The target is a radical SAM protein from Flavobacteriaceae; the sequence may be one domain of it.

Target sequence: MRTSKIVLLVLVCFFSINCKENQSRKKTPEELRQELRQNEHSNPLDYISVTEATITPQRKKVKKAVLFKKAKYVDDGAIINGYIQNKASLAKFKDVKLKVTYYSNTQSIISEKTFILYEYYYPNTTESFTIKVYPPESYSNLNINVINAIGE

Starting design, a minibinder of 87 residues: SDDEARERILRRELEILIREAKRKIEESAERVEREAGSMSPLRREMEEAMVEEDRQWLAEQERFLEDATPDEMELMVDGLEEFIADL

In silico complex, binder last:
């Protein structure tokens, strides 16, 4: 007595792998520009600075010259002339806040003064500025730097 | 003449005042040089400019004296006395 066994079982296992790769993809040019704009707006001091500055004493005429009499002047502080450089590619800045720091001959801080420049500084520009200051009598040197600006 | 004598007196007085003014300007220049190390940069620049301006003004008075009238010389005496007092 023969018993035939025919077993044909084809098991097809379908593994549906829905892998969403969490990969760093290349950003589009628009995405890169948006990130740069955000960085520039969030970090103004990385992009805007004073590049040069000079200080010149000022005097105020209190008596005009006439024939045979020299004009008379009194001290009237000083003028700082300098430049604001905006290295940002996209952001303009406004309301740049400058700090002027006066140092002794021992390099201790004597005093500090702040000034706000109510101007726009456009991307990739360098623009002049002028401020009136009254330095302490005993200062040896000074520093001027940007401490704040508002990105737009 | 009286005008010639007046001119001569005034010219001598102006020469004395100009000499005094020159001496006081050079004393100021020497002081600025001697004290430069103890001055702020701003103070030193201003002091040096003032000495030079005083020199230039006095040189202009010397040039004007060559052609001045006696009435102008009297005004120059007054101006130089004020200049010296301010030094």

The binder meets the target with the loop residue Ser40 and with helices 2 and 3. The target's site has three characters. One is greasy: strand residues Ile55, Pro57 and Ala78, with Pro135 and Tyr139 from a loop. One is basic: Arg59, Lys63, Lys69, Lys70 and Lys72, faced by acidic binder residues. The third is the exposed ring of Phe68, which several binder side chains cover. Near the greasy part, target Asp75 and Glu137 add negative charge.

All structures and outcomes here are calculated, not measured in a laboratory. Each mutant is compared with the working design, the best so far, and replaces it only if it ranks better.

## Trial 1: leucine 75 to alanine

What happens when leucine 75, on helix 3 of the binder, is cut down to alanine?

Prediction: the mutant ranks about level with the working design, which stays as it is. Leu75 packs against target Phe68, and the smaller Ala75 still does. Other binder residues also cover that ring, which may be why the lost bulk matters little.

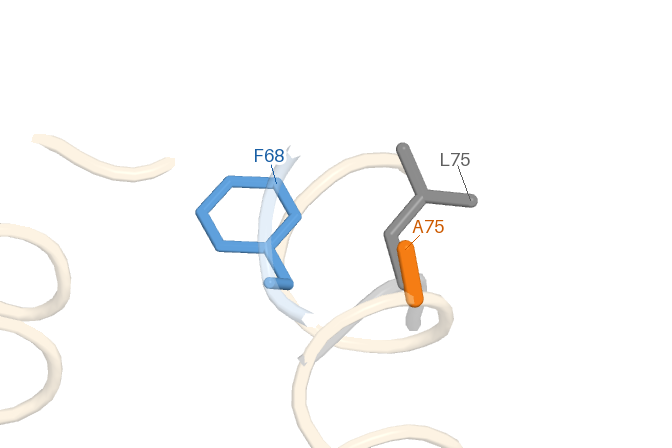
Leucine 75 to alanine beside target Phe68, with the old side chain in gray, the new one in orange and the target's residue in blue. Each close-up shows one of several predicted models, with close polar atoms joined by dashes; the description keeps to bonds found in a majority of the models.

## Trial 2: glutamate 82 to serine, phenylalanine 83 to proline

Can two neighbors on helix 3 change together, glutamate 82 to serine and phenylalanine 83 to proline?

Prediction: this mutant ranks far worse. Glu82 forms salt bridges with target Lys63, Lys69 and Lys72, while Phe83 packs on Lys70. The model gives no reliable placement for the mutant, so its new contacts cannot be described. Proline fits poorly inside a helix, a likely problem here, but the pair cannot be separated.

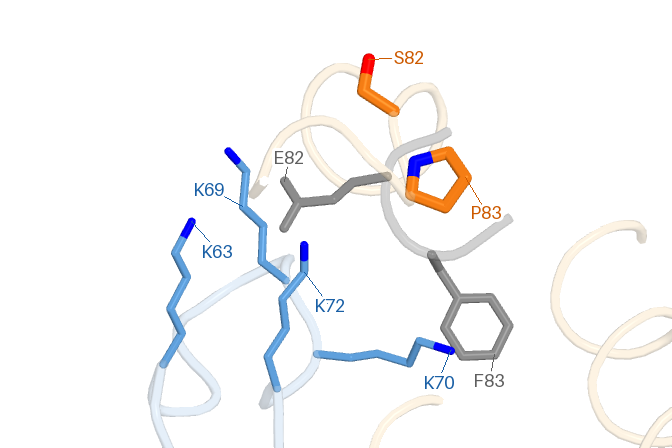
Glutamate 82 to serine and phenylalanine 83 to proline, near target Lys63, Lys69, Lys70 and Lys72.

## Trial 3: arginine 43 to glutamate

On helix 2, what does reversing the charge of arginine 43, by making it glutamate, do?

Prediction: the substitution is computed to be strongly unfavorable. Arg43 makes salt bridges with target Asp75 and Glu137. Glutamate would bring a negative charge toward two others, and repulsion is the probable reason for the fall. The mutant has no dependable modelled pose to confirm it.

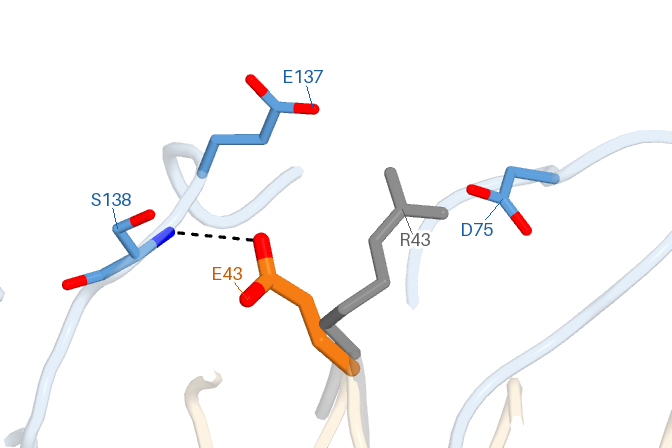
Arginine 43 to glutamate, near target Asp75, Glu137 and Ser138.

## Trial 4: methionine 46 to glutamine, glutamate 82 to alanine

What if methionine 46 on helix 2 becomes glutamine while glutamate 82 on helix 3 becomes alanine?

Prediction: the double mutant scores below the working design. Met46 packs on target Pro57, Arg59 and Asp75, and Glu82 holds its three lysines through charge. The first substitution adds polarity and the second removes a charge; either loss could contribute, and the trial does not say which matters more. The new contacts are not reliably modelled.

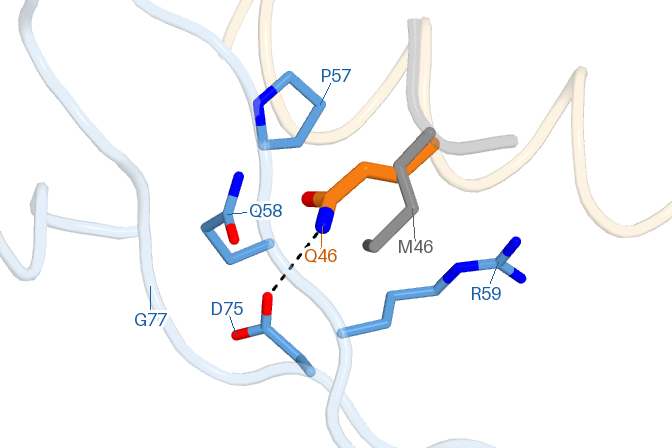
Methionine 46 to glutamine, near target Pro57, Gln58, Arg59, Asp75 and Gly77.

## Trial 5: aspartate 86 to tyrosine

Near the end of helix 3, can aspartate 86 give way to tyrosine?

Prediction: the mutant is a poorer predicted binder. Asp86 forms a salt bridge with target Lys72. Tyrosine is normally uncharged and cannot replace that bridge, which probably accounts for the drop, although the mutant's own pose is too uncertain to read.

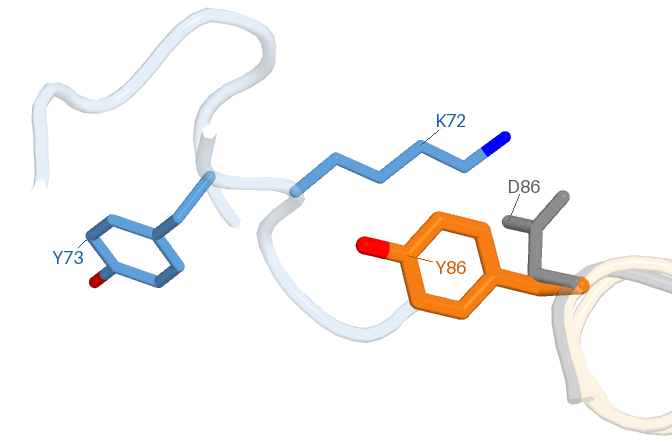
Aspartate 86 to tyrosine, near target Lys72 and Tyr73.

## Trial 6: leucine 42 to phenylalanine, glycine 79 to serine

How does the binder respond when leucine 42 on helix 2 becomes phenylalanine and glycine 79 on helix 3 becomes serine?

Prediction: the pair is predicted to be severely damaging. Leu42 sits in the greasy part of the site, against target Ile55, Thr56, Pro57, Ala78, Pro135 and Tyr139. Gly79 only grazes Phe68 and Lys69. Both new side chains are larger, so crowding is a possible cause, but no trustworthy pose shows it, and the blame cannot be divided.

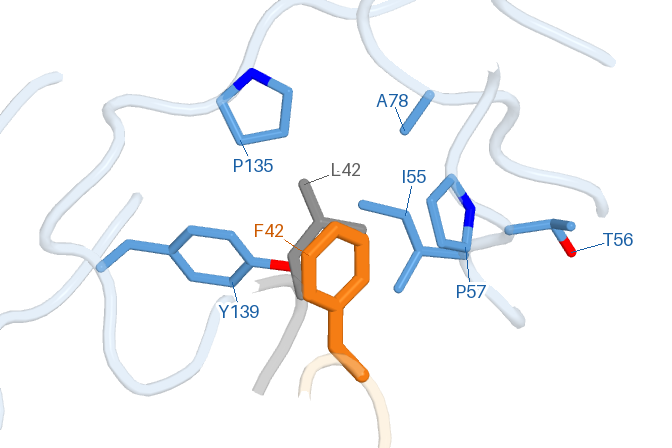
Leucine 42 to phenylalanine, near target Ile55, Thr56, Pro57, Ala78, Pro135 and Tyr139.

## Trial 7: glutamate 53 to aspartate, methionine 76 to leucine

Do two conservative swaps, glutamate 53 to aspartate on helix 2 and methionine 76 to leucine on helix 3, leave binding intact?

Prediction: they do not; the mutant ranks far worse. Glu53 makes a salt bridge with target Arg59, and Met76 packs on Phe68. Aspartate keeps the charge but is shorter, so it may reach Arg59 less well. That is only a partial guess, since both substitutions arrive together and the new interface is not confidently placed.

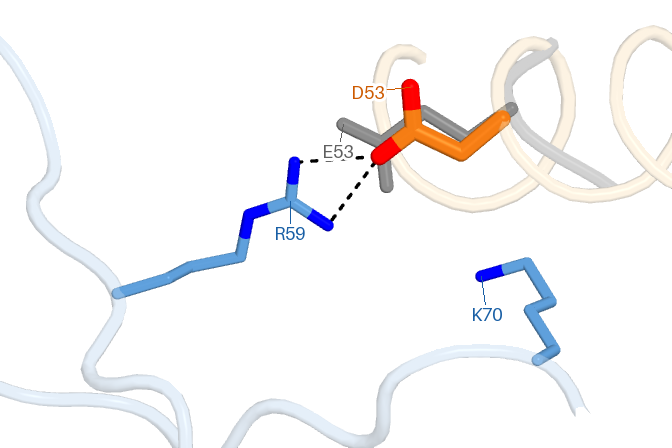
Glutamate 53 to aspartate, near target Arg59 and Lys70.

## Trial 8: arginine 43 to lysine, phenylalanine 64 to tyrosine

What follows if arginine 43 becomes lysine and phenylalanine 64 becomes tyrosine, both on helix 2?

Prediction: the combination is tolerated, ranking about the same. Tyr64 still packs on target Phe68, as Phe64 does, which fits its keeping an aromatic ring. Lys43 has no steady contact in the model, whereas Arg43 bridges Asp75 and Glu137. The contacts do not explain why that loss costs nothing.

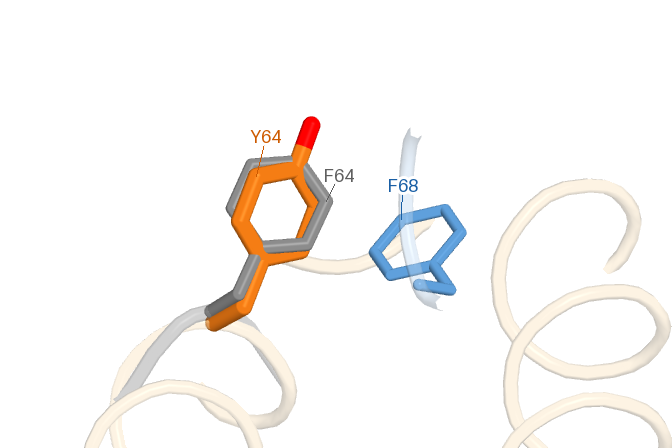
Phenylalanine 64 to tyrosine, beside target Phe68.

## Trial 9: leucine 75 to glutamate

Position 75 again: can leucine there become a charged glutamate?

Prediction: little changes, and the mutant ranks about even with the working design. Glu75 still packs on target Phe68, as Leu75 does. The position is probably exposed enough to accept a charge.

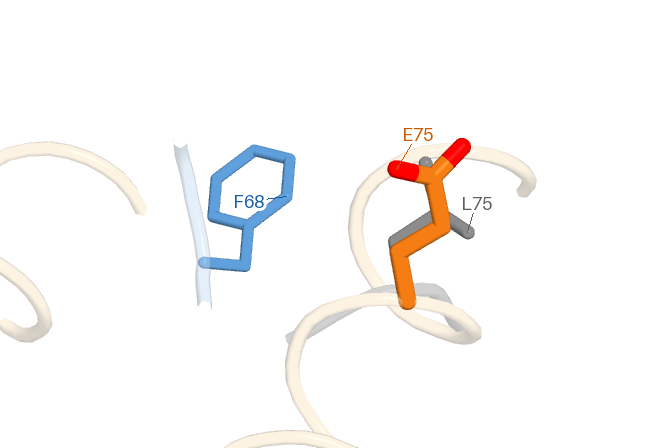
Leucine 75 to glutamate, beside target Phe68.

## Trial 10: aspartate 54 to asparagine

What does helix 2 lose when aspartate 54 becomes asparagine, similar in size but uncharged?

Prediction: almost nothing in rank; the substitution is computed to be neutral. Asp54 has a salt bridge with target Lys70, and Asn54 makes only a slight contact with that lysine. The binder's other acidic residues may make this one bridge dispensable.

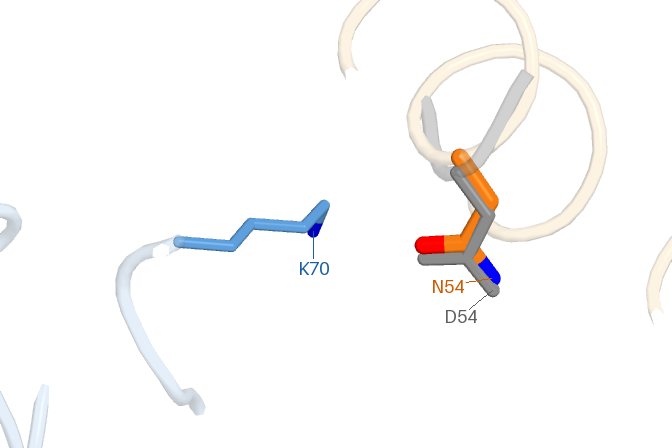
Aspartate 54 to asparagine, near target Lys70.

## Trial 11: leucine 42 to valine

In the greasy part of the site, what does trimming leucine 42 to valine do?

Prediction: the mutant ranks better and becomes the working design, so Val42 is carried forward. Val42 keeps its packing on target Ile55, Pro57 and Tyr139 but gives up Thr56, Ala78 and Pro135. Fewer contacts do not explain a gain. The smaller side chain may simply fit with less strain, though the model does not show this directly.

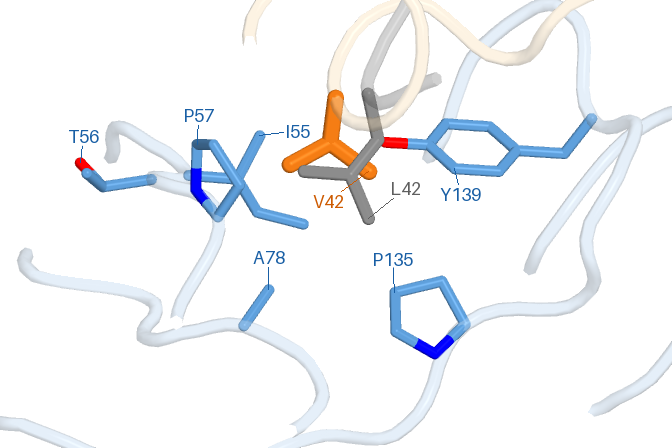
Leucine 42 to valine, near target Ile55, Thr56, Pro57, Ala78, Pro135 and Tyr139.

## Trial 12: serine 40 to asparagine, glutamate 53 to tyrosine

With Val42 in place, what happens when serine 40 in the loop becomes asparagine and glutamate 53 on helix 2 becomes tyrosine?

Prediction: the mutant scores below the working design, despite several new contacts. The Asn40 side chain hydrogen-bonds to the target backbone at Pro136 and Glu137, and still packs on Tyr139. Tyr53 packs on Lys70 and Tyr73 and hydrogen-bonds to the backbone of Ala71. What disappears is Glu53's salt bridge with Arg59, a plausible cost, but the two substitutions are not tested apart.

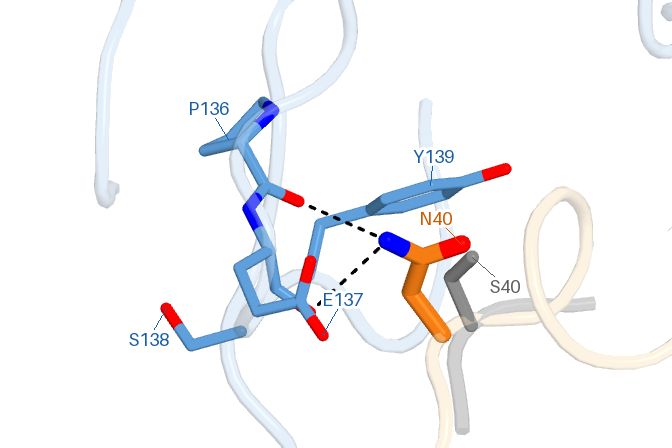
Serine 40 to asparagine, near target Pro136, Glu137, Ser138 and Tyr139.

## Trial 13: leucine 75 to methionine

Would methionine serve helix 3 better than leucine at position 75?

Prediction: it ranks about the same, so Leu75 stays for now. Both side chains pack on target Phe68. Both are also nonpolar and of similar size, which fits the even result.

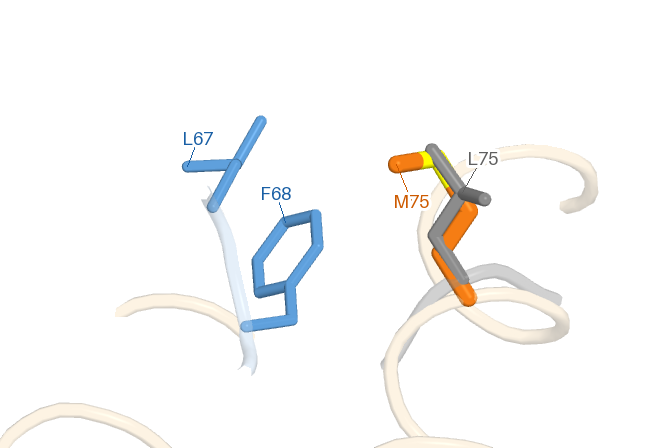
Leucine 75 to methionine, near target Leu67 and Phe68.

## Trial 14: arginine 43 to aspartate, leucine 75 to histidine

What if arginine 43 becomes aspartate while leucine 75 becomes histidine?

Prediction: the double mutant is a far poorer predicted binder. In the working design Arg43 bridges target Glu137, and Leu75 packs on Phe68. Reversed charge at position 43 is the likelier culprit, since glutamate there fails on its own and position 75 accepts other changes. Histidine 75 is never tested alone, however, and the mutant's contacts are not reliably modelled.

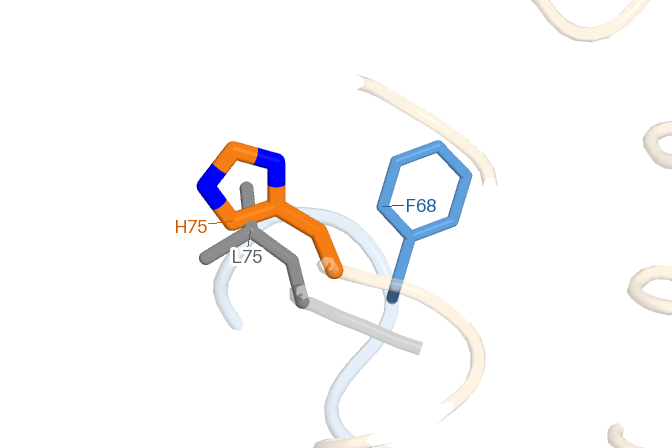
Leucine 75 to histidine, beside target Phe68.

## Trial 15: arginine 43 to lysine

Taken alone, is lysine an adequate stand-in for arginine 43?

Prediction: yes, it is tolerated, with a rank about equal to that of the working design. Lys43 keeps the salt bridge with target Glu137. The retained positive charge is the natural explanation.

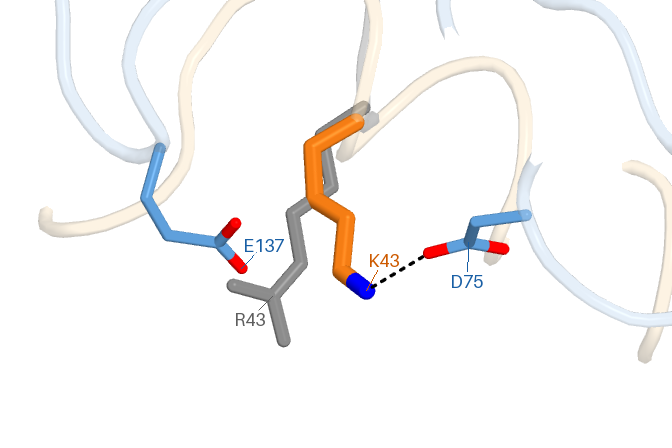
Arginine 43 to lysine, near target Asp75 and Glu137.

## Trial 16: glycine 79 to tryptophan

Could the bare glycine 79 on helix 3 gain from becoming tryptophan, the largest side chain?

Prediction: the substitution is predicted to be highly damaging. Gly79 lies close to target Phe68 and Lys69 but touches them only lightly. There is probably too little room for so much bulk, though no dependable pose of the mutant shows where the ring goes.

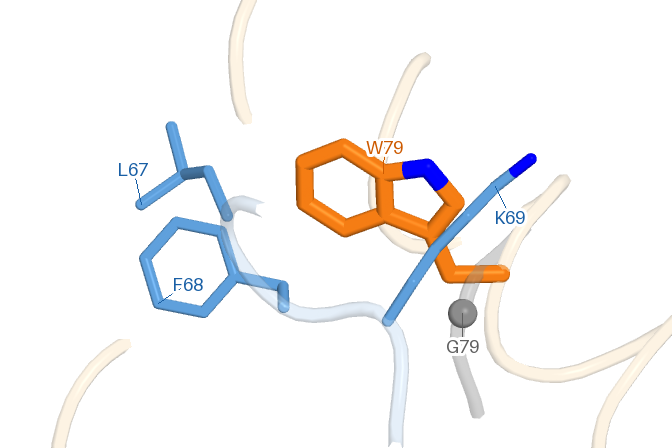
Glycine 79 to tryptophan, near target Leu67, Phe68 and Lys69.

## Trial 17: methionine 46 to phenylalanine, leucine 75 to methionine

What do methionine 46 to phenylalanine, on helix 2, and leucine 75 to methionine, on helix 3, do together?

Prediction: the mutant scores above the working design and takes its place, carrying both substitutions forward. Phe46 keeps the packing on target Pro57, Arg59 and Asp75 and adds Val74. Met75 still covers Phe68. Elsewhere, Met50 gains Tyr73 and Asp86 gains a bridge to Lys63, while Glu82 loses Lys72. Because methionine 75 alone is neutral, the improvement more likely comes from Phe46 and its broad nonpolar ring.

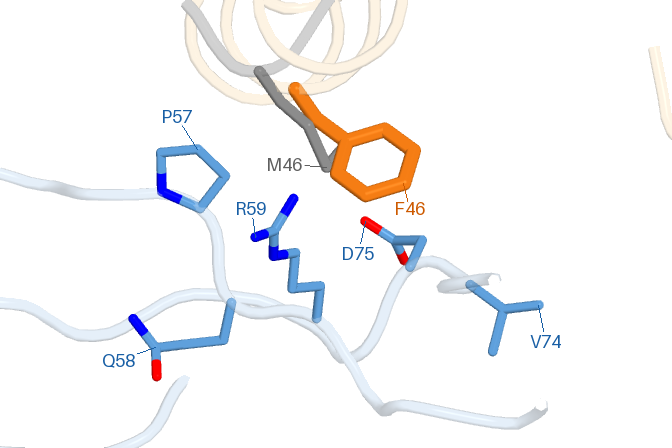
Methionine 46 to phenylalanine, near target Pro57, Gln58, Arg59, Val74 and Asp75.

## Trial 18: phenylalanine 46 to glutamine, glutamate 72 to methionine

What happens if phenylalanine 46 becomes glutamine and glutamate 72, on helix 3, becomes methionine?

Prediction: the mutant ranks far worse. Gln46 keeps only target Pro57, losing Arg59, Val74 and Asp75, whereas Met72 still packs on Phe68 as Glu72 does. The nearby loop shifts too: Ser40 drops its packing on Ser138, and Pro41 its packing on Tyr139. Replacing a nonpolar ring with a polar chain is a likely cause, but methionine 72 is not tested separately.

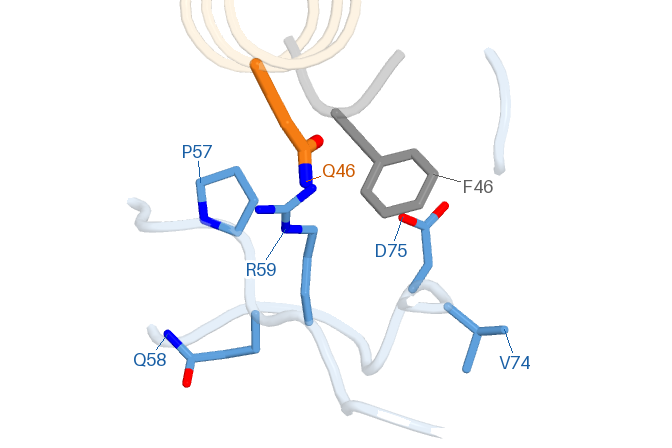
Phenylalanine 46 to glutamine, near target Pro57, Gln58, Arg59, Val74 and Asp75.

## The final design

The best design is the mutant from trial 17. It differs from the start by valine 42, phenylalanine 46 and methionine 75, and is predicted to rank far better, with a confidently modelled interface.

Final design: SDDEARERILRRELEILIREAKRKIEESAERVEREAGSMSPVRREFEEAMVEEDRQWLAEQERFLEDATPDEMEMMVDGLEEFIADL

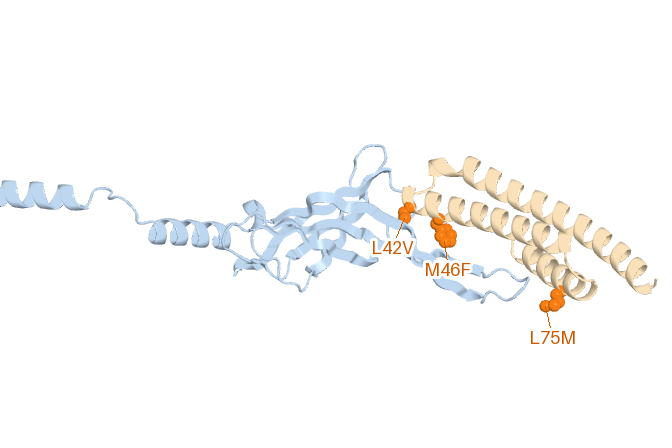
The whole final complex, with the target in pale blue, the binder in pale orange and the side chains that differ from the start as orange spheres.

## What this target wants from a binder

The predictions favor a compact nonpolar side chain at position 42, facing target Ile55, Pro57 and Tyr139. Valine ranks above leucine; phenylalanine does badly, though only alongside a change at glycine 79. At position 46, a large nonpolar side chain suits Pro57 and Val74. Phenylalanine looks best, while glutamine falls short in both of its trials, each time with a companion substitution.

Position 43 needs a positive charge near Asp75 and Glu137. Lysine can replace arginine, but acidic residues there are best avoided.

Toward the basic patch, the predictions favor keeping acids. Losing Asp86 is harmful by itself. Glu53 and Glu82 also look worth keeping, although their changes are always tested with others. Asp54 is more forgiving, since asparagine is tolerated.

Around Phe68, position 75 is permissive: alanine, glutamate and methionine all rank about level with leucine. Tyrosine at position 64 also appears acceptable. Glycine 79 should stay small, as tryptophan there is strongly disfavored.

The broader lesson is that contact counts can mislead: valine 42 improves the predicted rank with fewer contacts, and trial 12 falls despite new ones. Matching charge, polarity and size to each part of the site is the safer guide.